# Side-chain swaps in a minibinder against a RinA family regulator

The target was a phage transcriptional regulator of the RinA family.

Target sequence: MNNELFRKVEARLYDMYKKIKMINCLKRECESLQEHADMIMKDIKRSNISIEAEMYLGIDYSSINVQTSHNGDSYMDRELIAAITRLENEWRYVRRKLIKKHEKIREIERSILTLKNNIEMLSEENKRFIELKYGDKRSIPEIADMLNMGRTTAYRKREELISDIAQWC

Starting minibinder sequence: SEKVKKLQEEFLKELKELAKTEPEFAKLLLKFYKEGIKFFDSDDDAEDYFSFLRVAIGLWRKKKAKEANS

The two are predicted to dock like this:
């Protein structure tokens, strides 16, 4: 195999592991955004509880200054509308970010799908070697020590794996 | 989905009834509905959003019932 093709295959492997890390980061961000969306739903439900407590305790803006607003709405009505509007705007903002991140995840997943699946079919030893080399960016001498093989054997294994991967395309 | 369509039909029916007595509030919720449906990624998102809108209707109805009884 010529050096240009060898380096191109290695670049694809380095890129794949970078993209896997990006996917995992984006998934964690999506989890945080989903938690935020869930808290917004809890906040609107708590507002329902607060209104019930207000009604029970006799705090009532409906009979006091109901017509002080310029639109015929009571002061309490305008504050409730403003609160609902703020929560709805925040929910839409969170949902928009989630949708964009899920689209990005799917795009990245598609770009690496074939290579990732083919690597998963390798022996456990060969998968570990590729992960150490291209995921963790270890030197061949380090990998040889970590996997208890000779340095010459480790260099040969890299050449054999890259040659095999080059044939998958 | 069929579930989301049913929720949508129930909400719009409820909104029409609300509009008879609370037209400004109904217009606000219709605006939220039109903008919110653009951001559904799953049926669960739609269920959560319609739940939010119906809780808002419920809050408004409780307030108006308190006004009628006081």
């Amino acid at each position: 195999m010529n050096n240009e093709l060898f380096r191109k295959v290695e670049a694809r492997l380095y890129d794949m592991y970078k993209k896997i890390k990006m996917i995992n980061c984006l998934k964690r961000e999506c989890e945080s955004l989903q938690e935020h969306a869930d808290m917004i739903m809890k906040d609107i439900k708590r507002s329902n509880i607060s209104i019930e407590a207000e009604m029970y305790l006799g705090i009532d803006y409906s009979s006091i200054n109901v017509q002080t607003s310029h639109n015929g709405d009571s002061y309490m009505d305008r504050e409730l509308i403003a609160a609902i509007t703020r929560l709805e705007n925040e929910w839409r903002y969170v949902r928009r970010k989630l949708i964009k991140k899920h689209e990005k995840i799917r795009e990245i997943e598609r770009s690496i799908l074939t290579l990732k699946n083919n690597i998963e079919m390798l022996s456990e030893e060969n998968k570990r070697f590729i992960e150490l080399k291209y995921g963790d960016k270890r030197s061949i001498p380090e990998i040889a020590d970590m996997l208890n093989m000779g340095r010459t054997t480790a260099y040969r294994k890299r050449e054999e794996l890259i040659s095999d991967i080059a044939q998958w395309c | 989905s069929e579930k989301v369509k049913k929720l949508q039909e129930e909400f719009l029916k409820e909104l029409k009834e609300l509009a008879k007595t609370e037209p400004e509030f109904a217009k606000l919720l219709l605006k939220f509905y039109k903008e919110g449906i653009k951001f559904f990624d799953s049926d669960d998102d739609a269920e959560d959003y319609f739940s939010f809108l119906r809780v808002a209707i419920g809050l408004w109805r409780k307030k108006k019932a308190k006004e009628a009884n006081s």

All structures and binding effects described here were predicted by computation, and none was measured.

## F25I

The first variant, F25I, gave a predicted loss against the starting design. Phe25, in the binder's second helix, had rested against target Ile84. With isoleucine there, the binder could not be placed reliably on the target, so no new contacts could be read. The shorter, branched side chain may have failed to cover the hydrophobic surface that the ring reached.

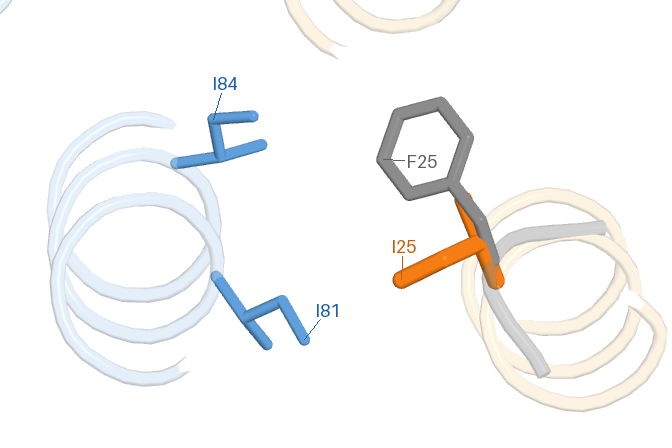
The F25I swap beside target Ile81 and Ile84, with the old side chain in gray, the new one in orange and target residues in blue. Each close-up shows one of several predicted models, with close polar atoms joined by dashes; some don't hold up in repeat predictions, and the text doesn't count them.

## L28Y

A large predicted loss followed from L28Y, also in the second helix. Binder Leu28 had made a nonpolar contact with target Ile81, whereas the tyrosine variant yielded no dependable model of the complex. A bulky ring with a polar tip was probably a poor fit for that space.

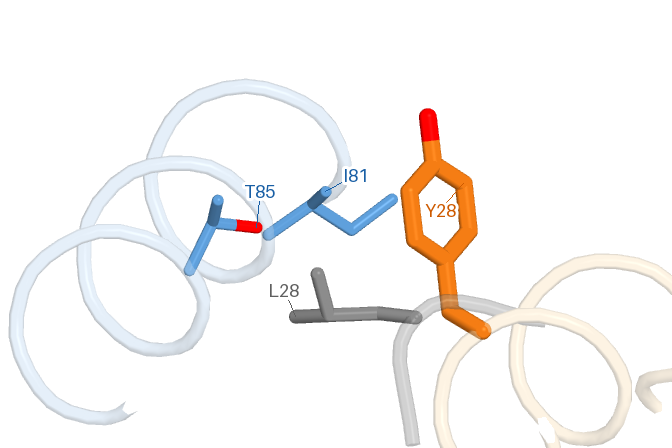
The L28Y swap with target Ile81 and Thr85.

## F39L

The swap F39L, in the loop between the binder's second and third helices, produced a predicted gain. Phe39 had touched target Arg92, Arg96 and Ile99. Leucine kept those partners, added Trp91 and Arg95, and formed a backbone hydrogen bond to Arg95, suggesting that the loop sat more snugly against the target helix.

Nearby, binder Asp41 traded its contact with target Ile99 for a salt bridge to Arg95. Binder Glu35 and Leu59 lost touch with target Arg92 and Ser47, respectively. F39L was carried forward.

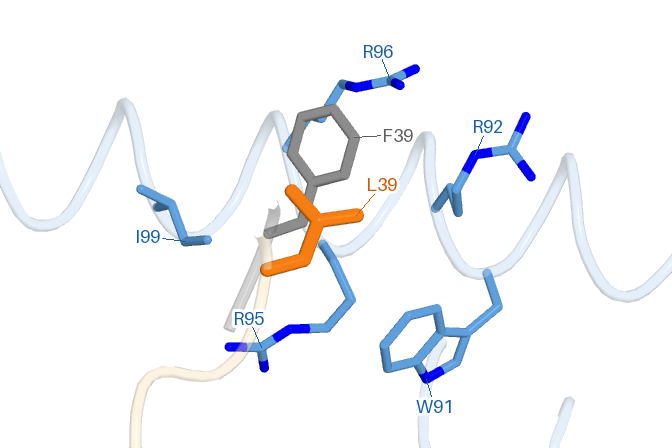
The F39L swap among target Trp91, Arg92, Arg95, Arg96 and Ile99.

## F32I

Compared with the best design so far, F32I brought a large predicted loss. Phe32, in the binder's second helix, had lain against target Thr85 and Glu88, and no trustworthy bound arrangement emerged with isoleucine. Both side chains are hydrophobic, so the ring's reach or flat shape probably mattered.

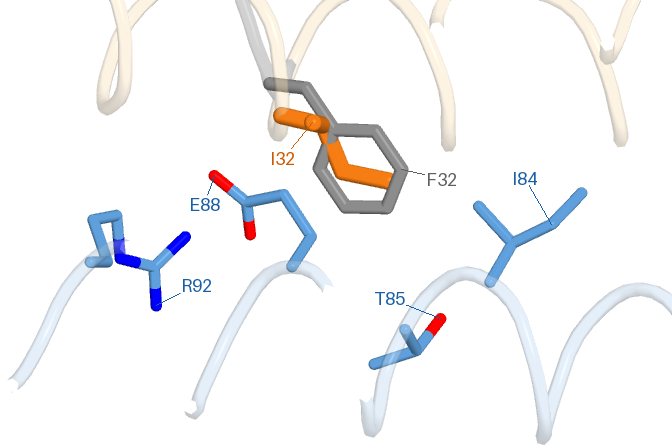
The F32I swap near target Ile84, Thr85, Glu88 and Arg92.

## L39Q

Placing glutamine in the binder's loop, L39Q, caused a large predicted loss. Leu39 had nestled among target Trp91, Arg92, Arg95, Arg96 and Ile99, but the variant's position on the target was uncertain. Arginines have hydrocarbon stems beneath their charged tips, so this patch may offer a largely nonpolar surface that suits an amide poorly.

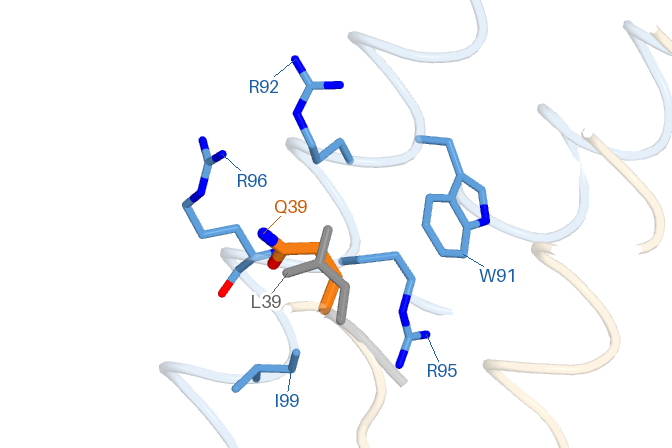
The L39Q swap with target Trp91, Arg92, Arg95, Arg96 and Ile99.

## E67K

Near the end of the binder's third helix, E67K left predicted binding about the same. Glu67 had sat close to the like charges of target Asp73 and Asp77. Lysine stayed in contact with Asp73 and formed a salt bridge to it. The better charge match may have counted for little at a helix end open to water, and the swap was not kept.

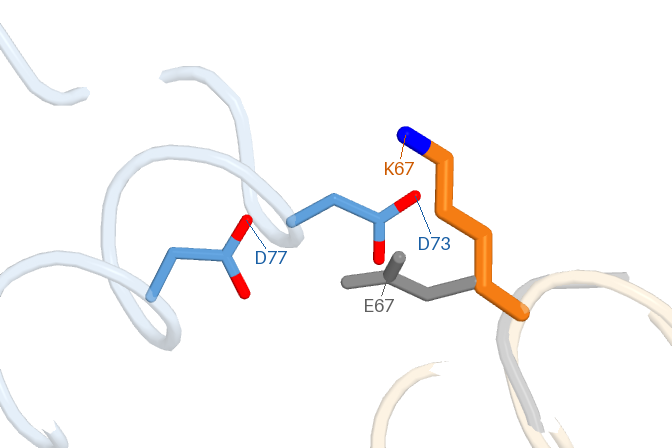
The E67K swap beside target Asp73 and Asp77.

## K66V

The neighboring swap K66V made no appreciable difference to predicted binding. Binder Lys66 had only grazed target Glu52 and Tyr56. Valine met target Met55 instead, while binder Asp48 lost a contact with target Met41. The position appeared peripheral, and lysine was retained.

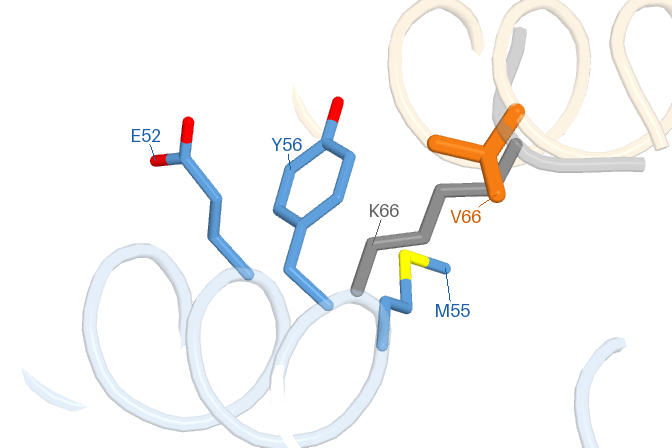
The K66V swap with target Glu52, Met55 and Tyr56.

## F32Y

Adding a hydroxyl through F32Y resulted in a large predicted loss. Binder Phe32 had fitted against target Thr85 and Glu88, yet the tyrosine variant could not be modelled on the target with any certainty. Together with F32I, this suggested a closely fitted site that needed a ring but could not accommodate an extra polar group at its tip.

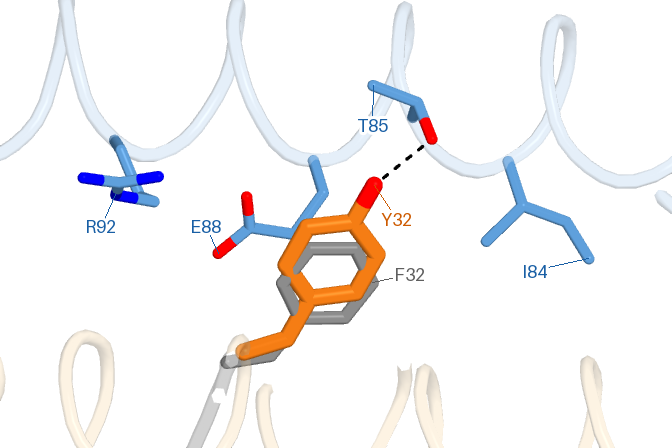
The F32Y swap near target Ile84, Thr85, Glu88 and Arg92.

## K63I

Predicted binding held level with K63I, in the binder's third helix. Lys63 had touched target Met76 and formed a salt bridge with Asp77, whereas isoleucine made nonpolar contacts with target Met55, Met76 and Leu80. Binder Phe32 also picked up target Ile84, but binder Phe52 and Val55 parted from target Leu87 and Ile44, respectively. These changes may have cancelled out, and the swap was set aside.

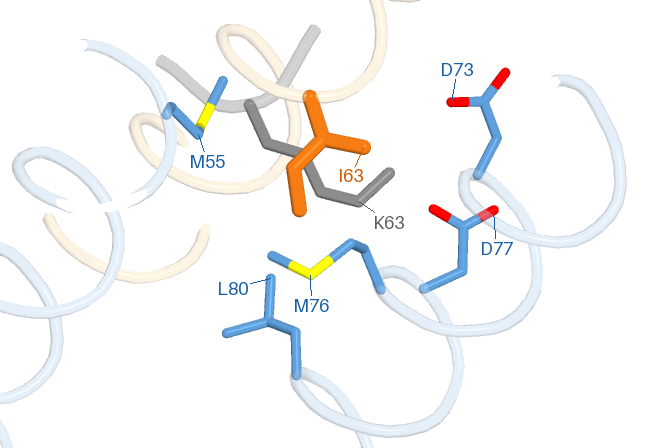
The K63I swap among target Met55, Met76, Asp77 and Leu80.

## D44K

Reversing a charge early in the binder's third helix, D44K, yielded a predicted gain. Asp44 had made no consistent contact with the target, while lysine reached target Asp38 and formed a salt bridge. Binder Asp48 also lay near that aspartate, so a positive residue plausibly eased a crowding of negative charges. Although Asp48 lost its contact with target Met41, this variant, with F39L and D44K, became the best design so far.

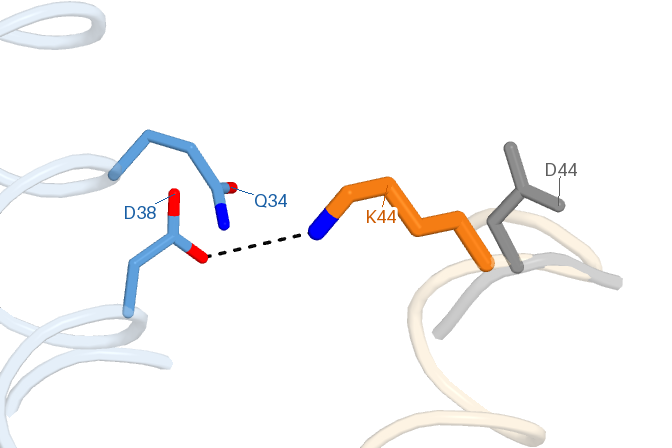
The D44K swap beside target Gln34 and Asp38.

## D41E

Lengthening an acidic side chain in the binder's loop, D41E, gave a large predicted gain. In the design it was made from, Asp41 had only a hydrogen bond to target His102. Glutamate preserved that bond, lay against target Ile99 and His102, and formed a salt bridge with Arg95. Its extra methylene probably let the same charge reach both polar partners while adding nonpolar contact.

Elsewhere, binder Asp48 regained target Met41, and binder Asp45 fitted less closely against Arg95 while remaining paired with its charge. D41E was carried forward with F39L and D44K.

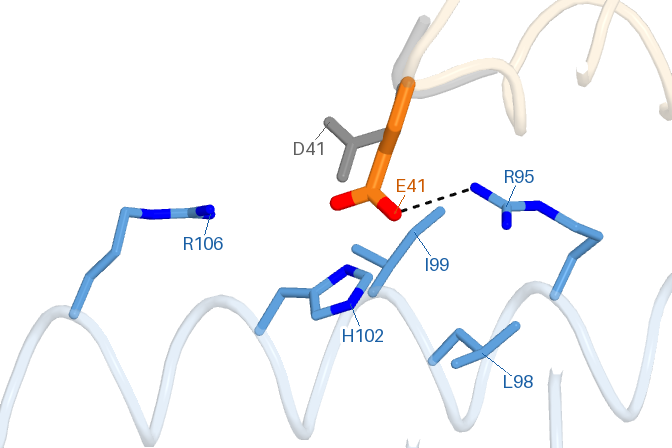
The D41E swap with target Arg95, Leu98, Ile99, His102 and Arg106.

## E67K alongside D44K and D41E

Repeated on the updated design, E67K was again neutral for predicted binding. Lysine removed the like-charge pairing of binder Glu67 with target Asp73 and Asp77, though this time it touched Asp73 without a salt bridge. Binder Lys66 gained a salt bridge to target Glu54, and binder Trp60 lost contact with target Leu80. Glutamate stayed in place.

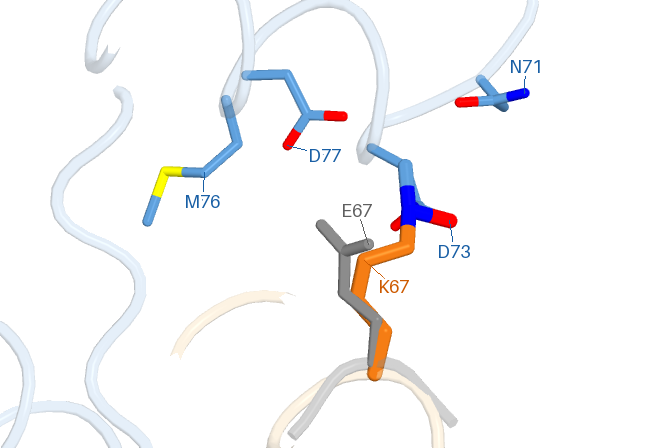
The E67K swap near target Asn71, Asp73, Met76 and Asp77.

## L39F

Restoring the binder's original loop residue, L39F, produced neither a predicted gain nor a loss. Phenylalanine now reproduced leucine's contacts, including the backbone hydrogen bond to target Arg95. Binder Val55 also reached target Asn48, and binder Lys62 reached target Ile51 and Met55.

Leucine's earlier advantage thus seemed to depend on context, perhaps because Glu41 and Lys44 now helped to seat the loop with either residue. Leu39 was retained.

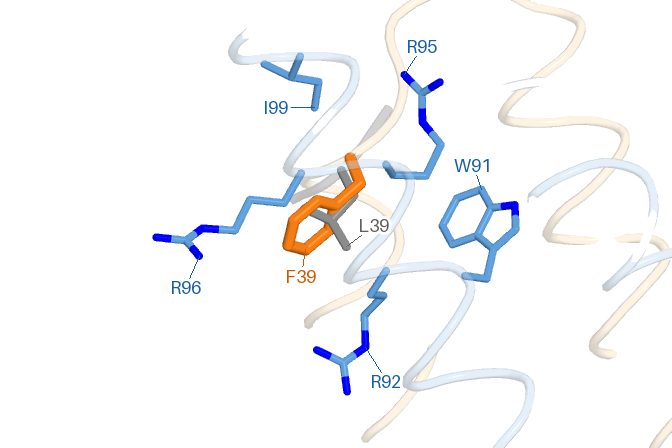
The L39F swap among target Trp91, Arg92, Arg95, Arg96 and Ile99.

## K63L

With K63L, predicted binding was essentially unchanged. Leucine touched target Met76, Asp77 and Leu80, as binder Lys63 had, but gave up the salt bridge to Asp77. Binder Asp45 settled against target Arg95, while binder Trp60 lost target Leu80. Like K63I, the variant implied that this salt bridge was replaceable, and it was not adopted.

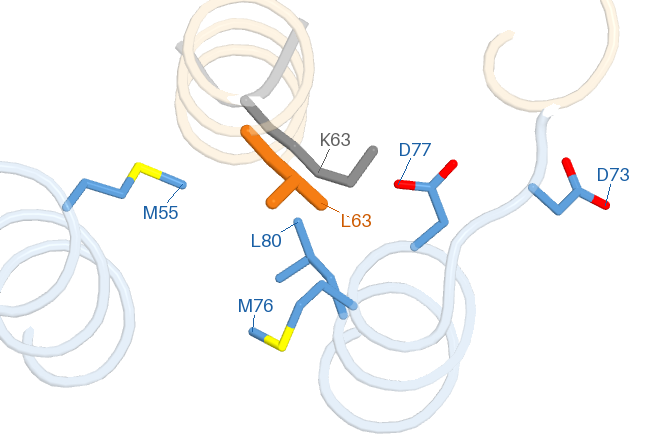
The K63L swap with target Met76, Asp77 and Leu80.

## E67F

An aromatic residue near the binder's end, E67F, also left predicted binding about level. Glu67 had faced target Asp73 and Asp77, whereas phenylalanine lay against target Val66, Thr68 and Tyr75. Binder Trp60 lost its contact with Asp77. Neither a positive charge nor a ring had made a difference here, suggesting that the position contributed little, and the swap was dropped.

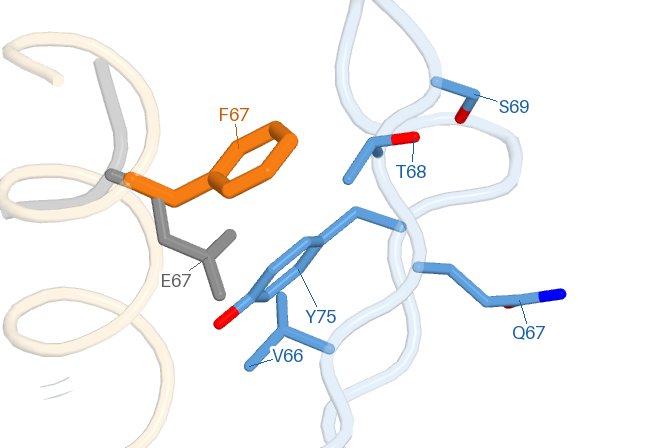
The E67F swap near target Val66, Thr68 and Tyr75, with the old binder superimposed on the new pose.

## W60I

The swap W60I, in the binder's third helix, had little effect on predicted binding. Trp60 had spanned target Asp77, Leu80 and Ile81, but isoleucine merely brushed Leu80, and the salt bridge from binder Lys63 to Asp77 disappeared. The contacts did not explain why this was tolerated. Tryptophan remained in the design.

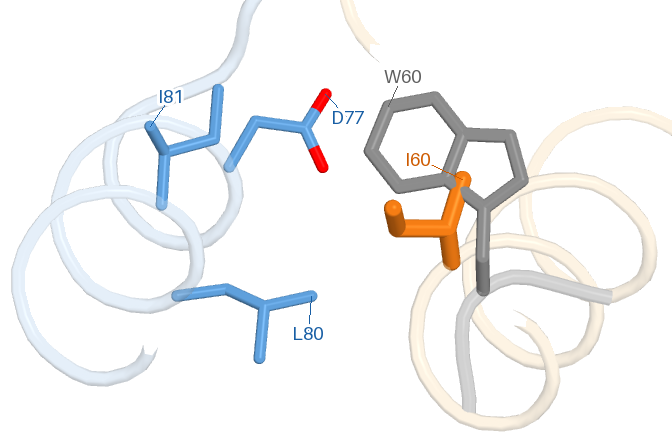
The W60I swap beside target Asp77, Leu80 and Ile81.

## D45G

Removing a side chain through D45G led to a large predicted loss. Asp45, early in the binder's third helix, had formed a salt bridge with target Arg95. Glycine made only a glancing contact with target Trp91, and binder Trp60 lost target Leu80. The missing charge was a likely cause, but glycine also tends to destabilize helices, and this variant could not separate the two effects.

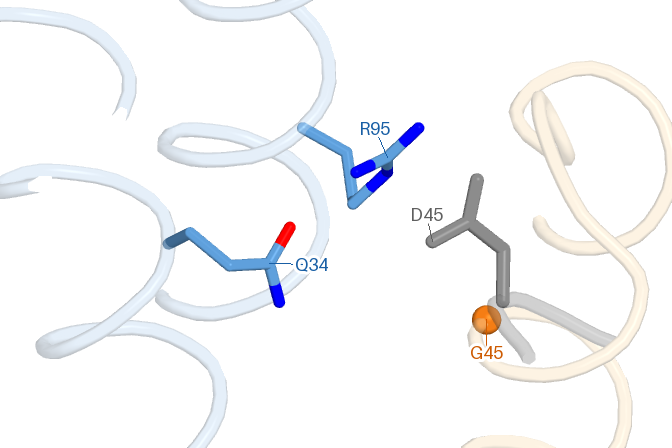
The D45G swap with target Gln34 and Arg95.

## F52Y

In the middle of the binder's third helix, F52Y came out as a predicted loss. Phe52 had sat between two target helices, touching Met41 and Ile44 on one and Ile84, Leu87 and Glu88 on the other. Tyrosine formed a hydrogen bond to the backbone of Ile84 but gave up the nonpolar contacts with Ile84 and Leu87.

Binder Glu35 and Val55 gained target Arg92 and Asn48, respectively, and binder Lys63 lost target Leu80. The new bond apparently did not repay the cost of fitting a hydroxyl into a mostly hydrophobic groove.

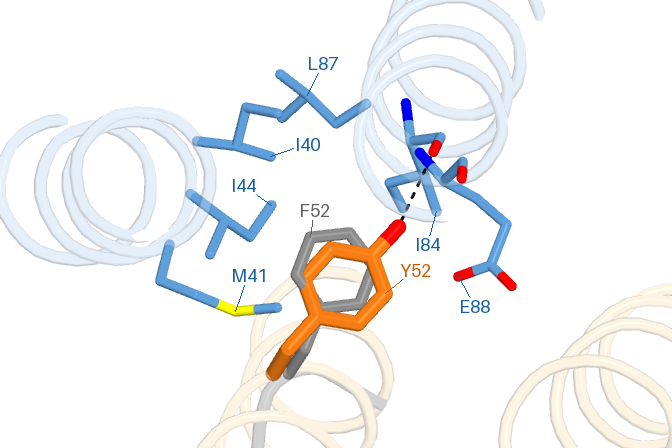
The F52Y swap among target Met41, Ile44, Ile84, Leu87 and Glu88.

## L39E

A predicted loss accompanied L39E in the binder's loop. Glutamate kept the backbone hydrogen bond to target Arg95, still touched Arg95 and Arg96, and added a salt bridge to Arg96. However, it lacked leucine's contacts with target Trp91, Arg92 and Ile99. Binder Glu35, Val55 and Lys62 gained target Arg92, Asn48 and Met55, respectively.

Nonpolar coverage seemed to matter more here than charge pairing. The salt bridge may explain why the loss was milder than with glutamine, although those swaps were made on different designs.

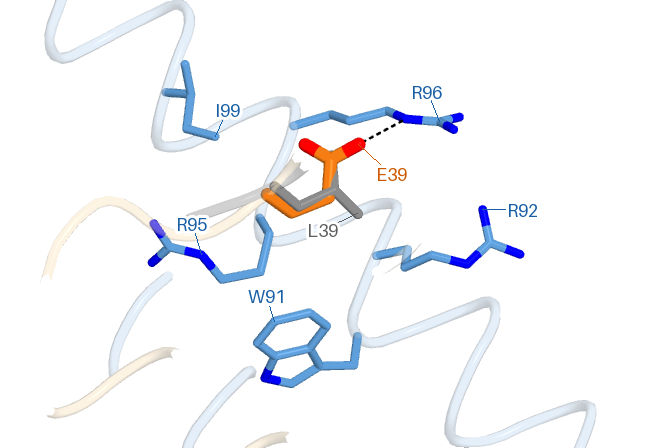
The L39E swap with target Trp91, Arg92, Arg95, Arg96 and Ile99.

## F39L, D41E and D44K together

The best design overall carried F39L, D41E and D44K, and showed a large predicted gain over the start. Its interface was modelled with confidence.

Final sequence: SEKVKKLQEEFLKELKELAKTEPEFAKLLLKFYKEGIKLFESDKDAEDYFSFLRVAIGLWRKKKAKEANS

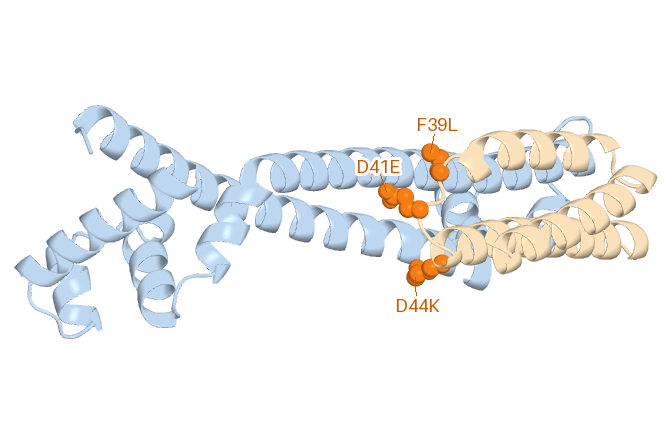
The whole final complex, with the target in pale blue, the binder in pale orange and side chains that differ from the start as orange spheres.

## What the predictions favored

The predictions favored a hydrophobic center with closely matched shapes. Binder Phe32 against target Thr85 and Glu88, and binder Phe52 between the target helices, both fared better than tyrosine, and Phe32 also outperformed isoleucine. Binder Phe25 and Leu28 were each preferred to the one replacement tried, although Leu28 was not a direct contact in the final model. Binder Phe40 and Tyr49 touched target Trp91, with Tyr49 also hydrogen bonding to Glu88, but neither was varied.

Around the binder's loop, the favored pattern was a hydrophobic residue at position 39, leucine or, in the final context, phenylalanine, followed by well-placed charges. Binder Glu41 reached target Arg95 and His102, binder Asp45 also paired with Arg95, and binder Lys44 faced target Asp38. By contrast, the swaps at binder positions 60, 63, 66 and 67 changed little, even when they made or broke salt bridges.

Within the binder, the predictions argued against polar side chains at position 39, hydroxyls on the rings at 32 and 52, isoleucine at 25 or 32, tyrosine at 28 and glycine at 45.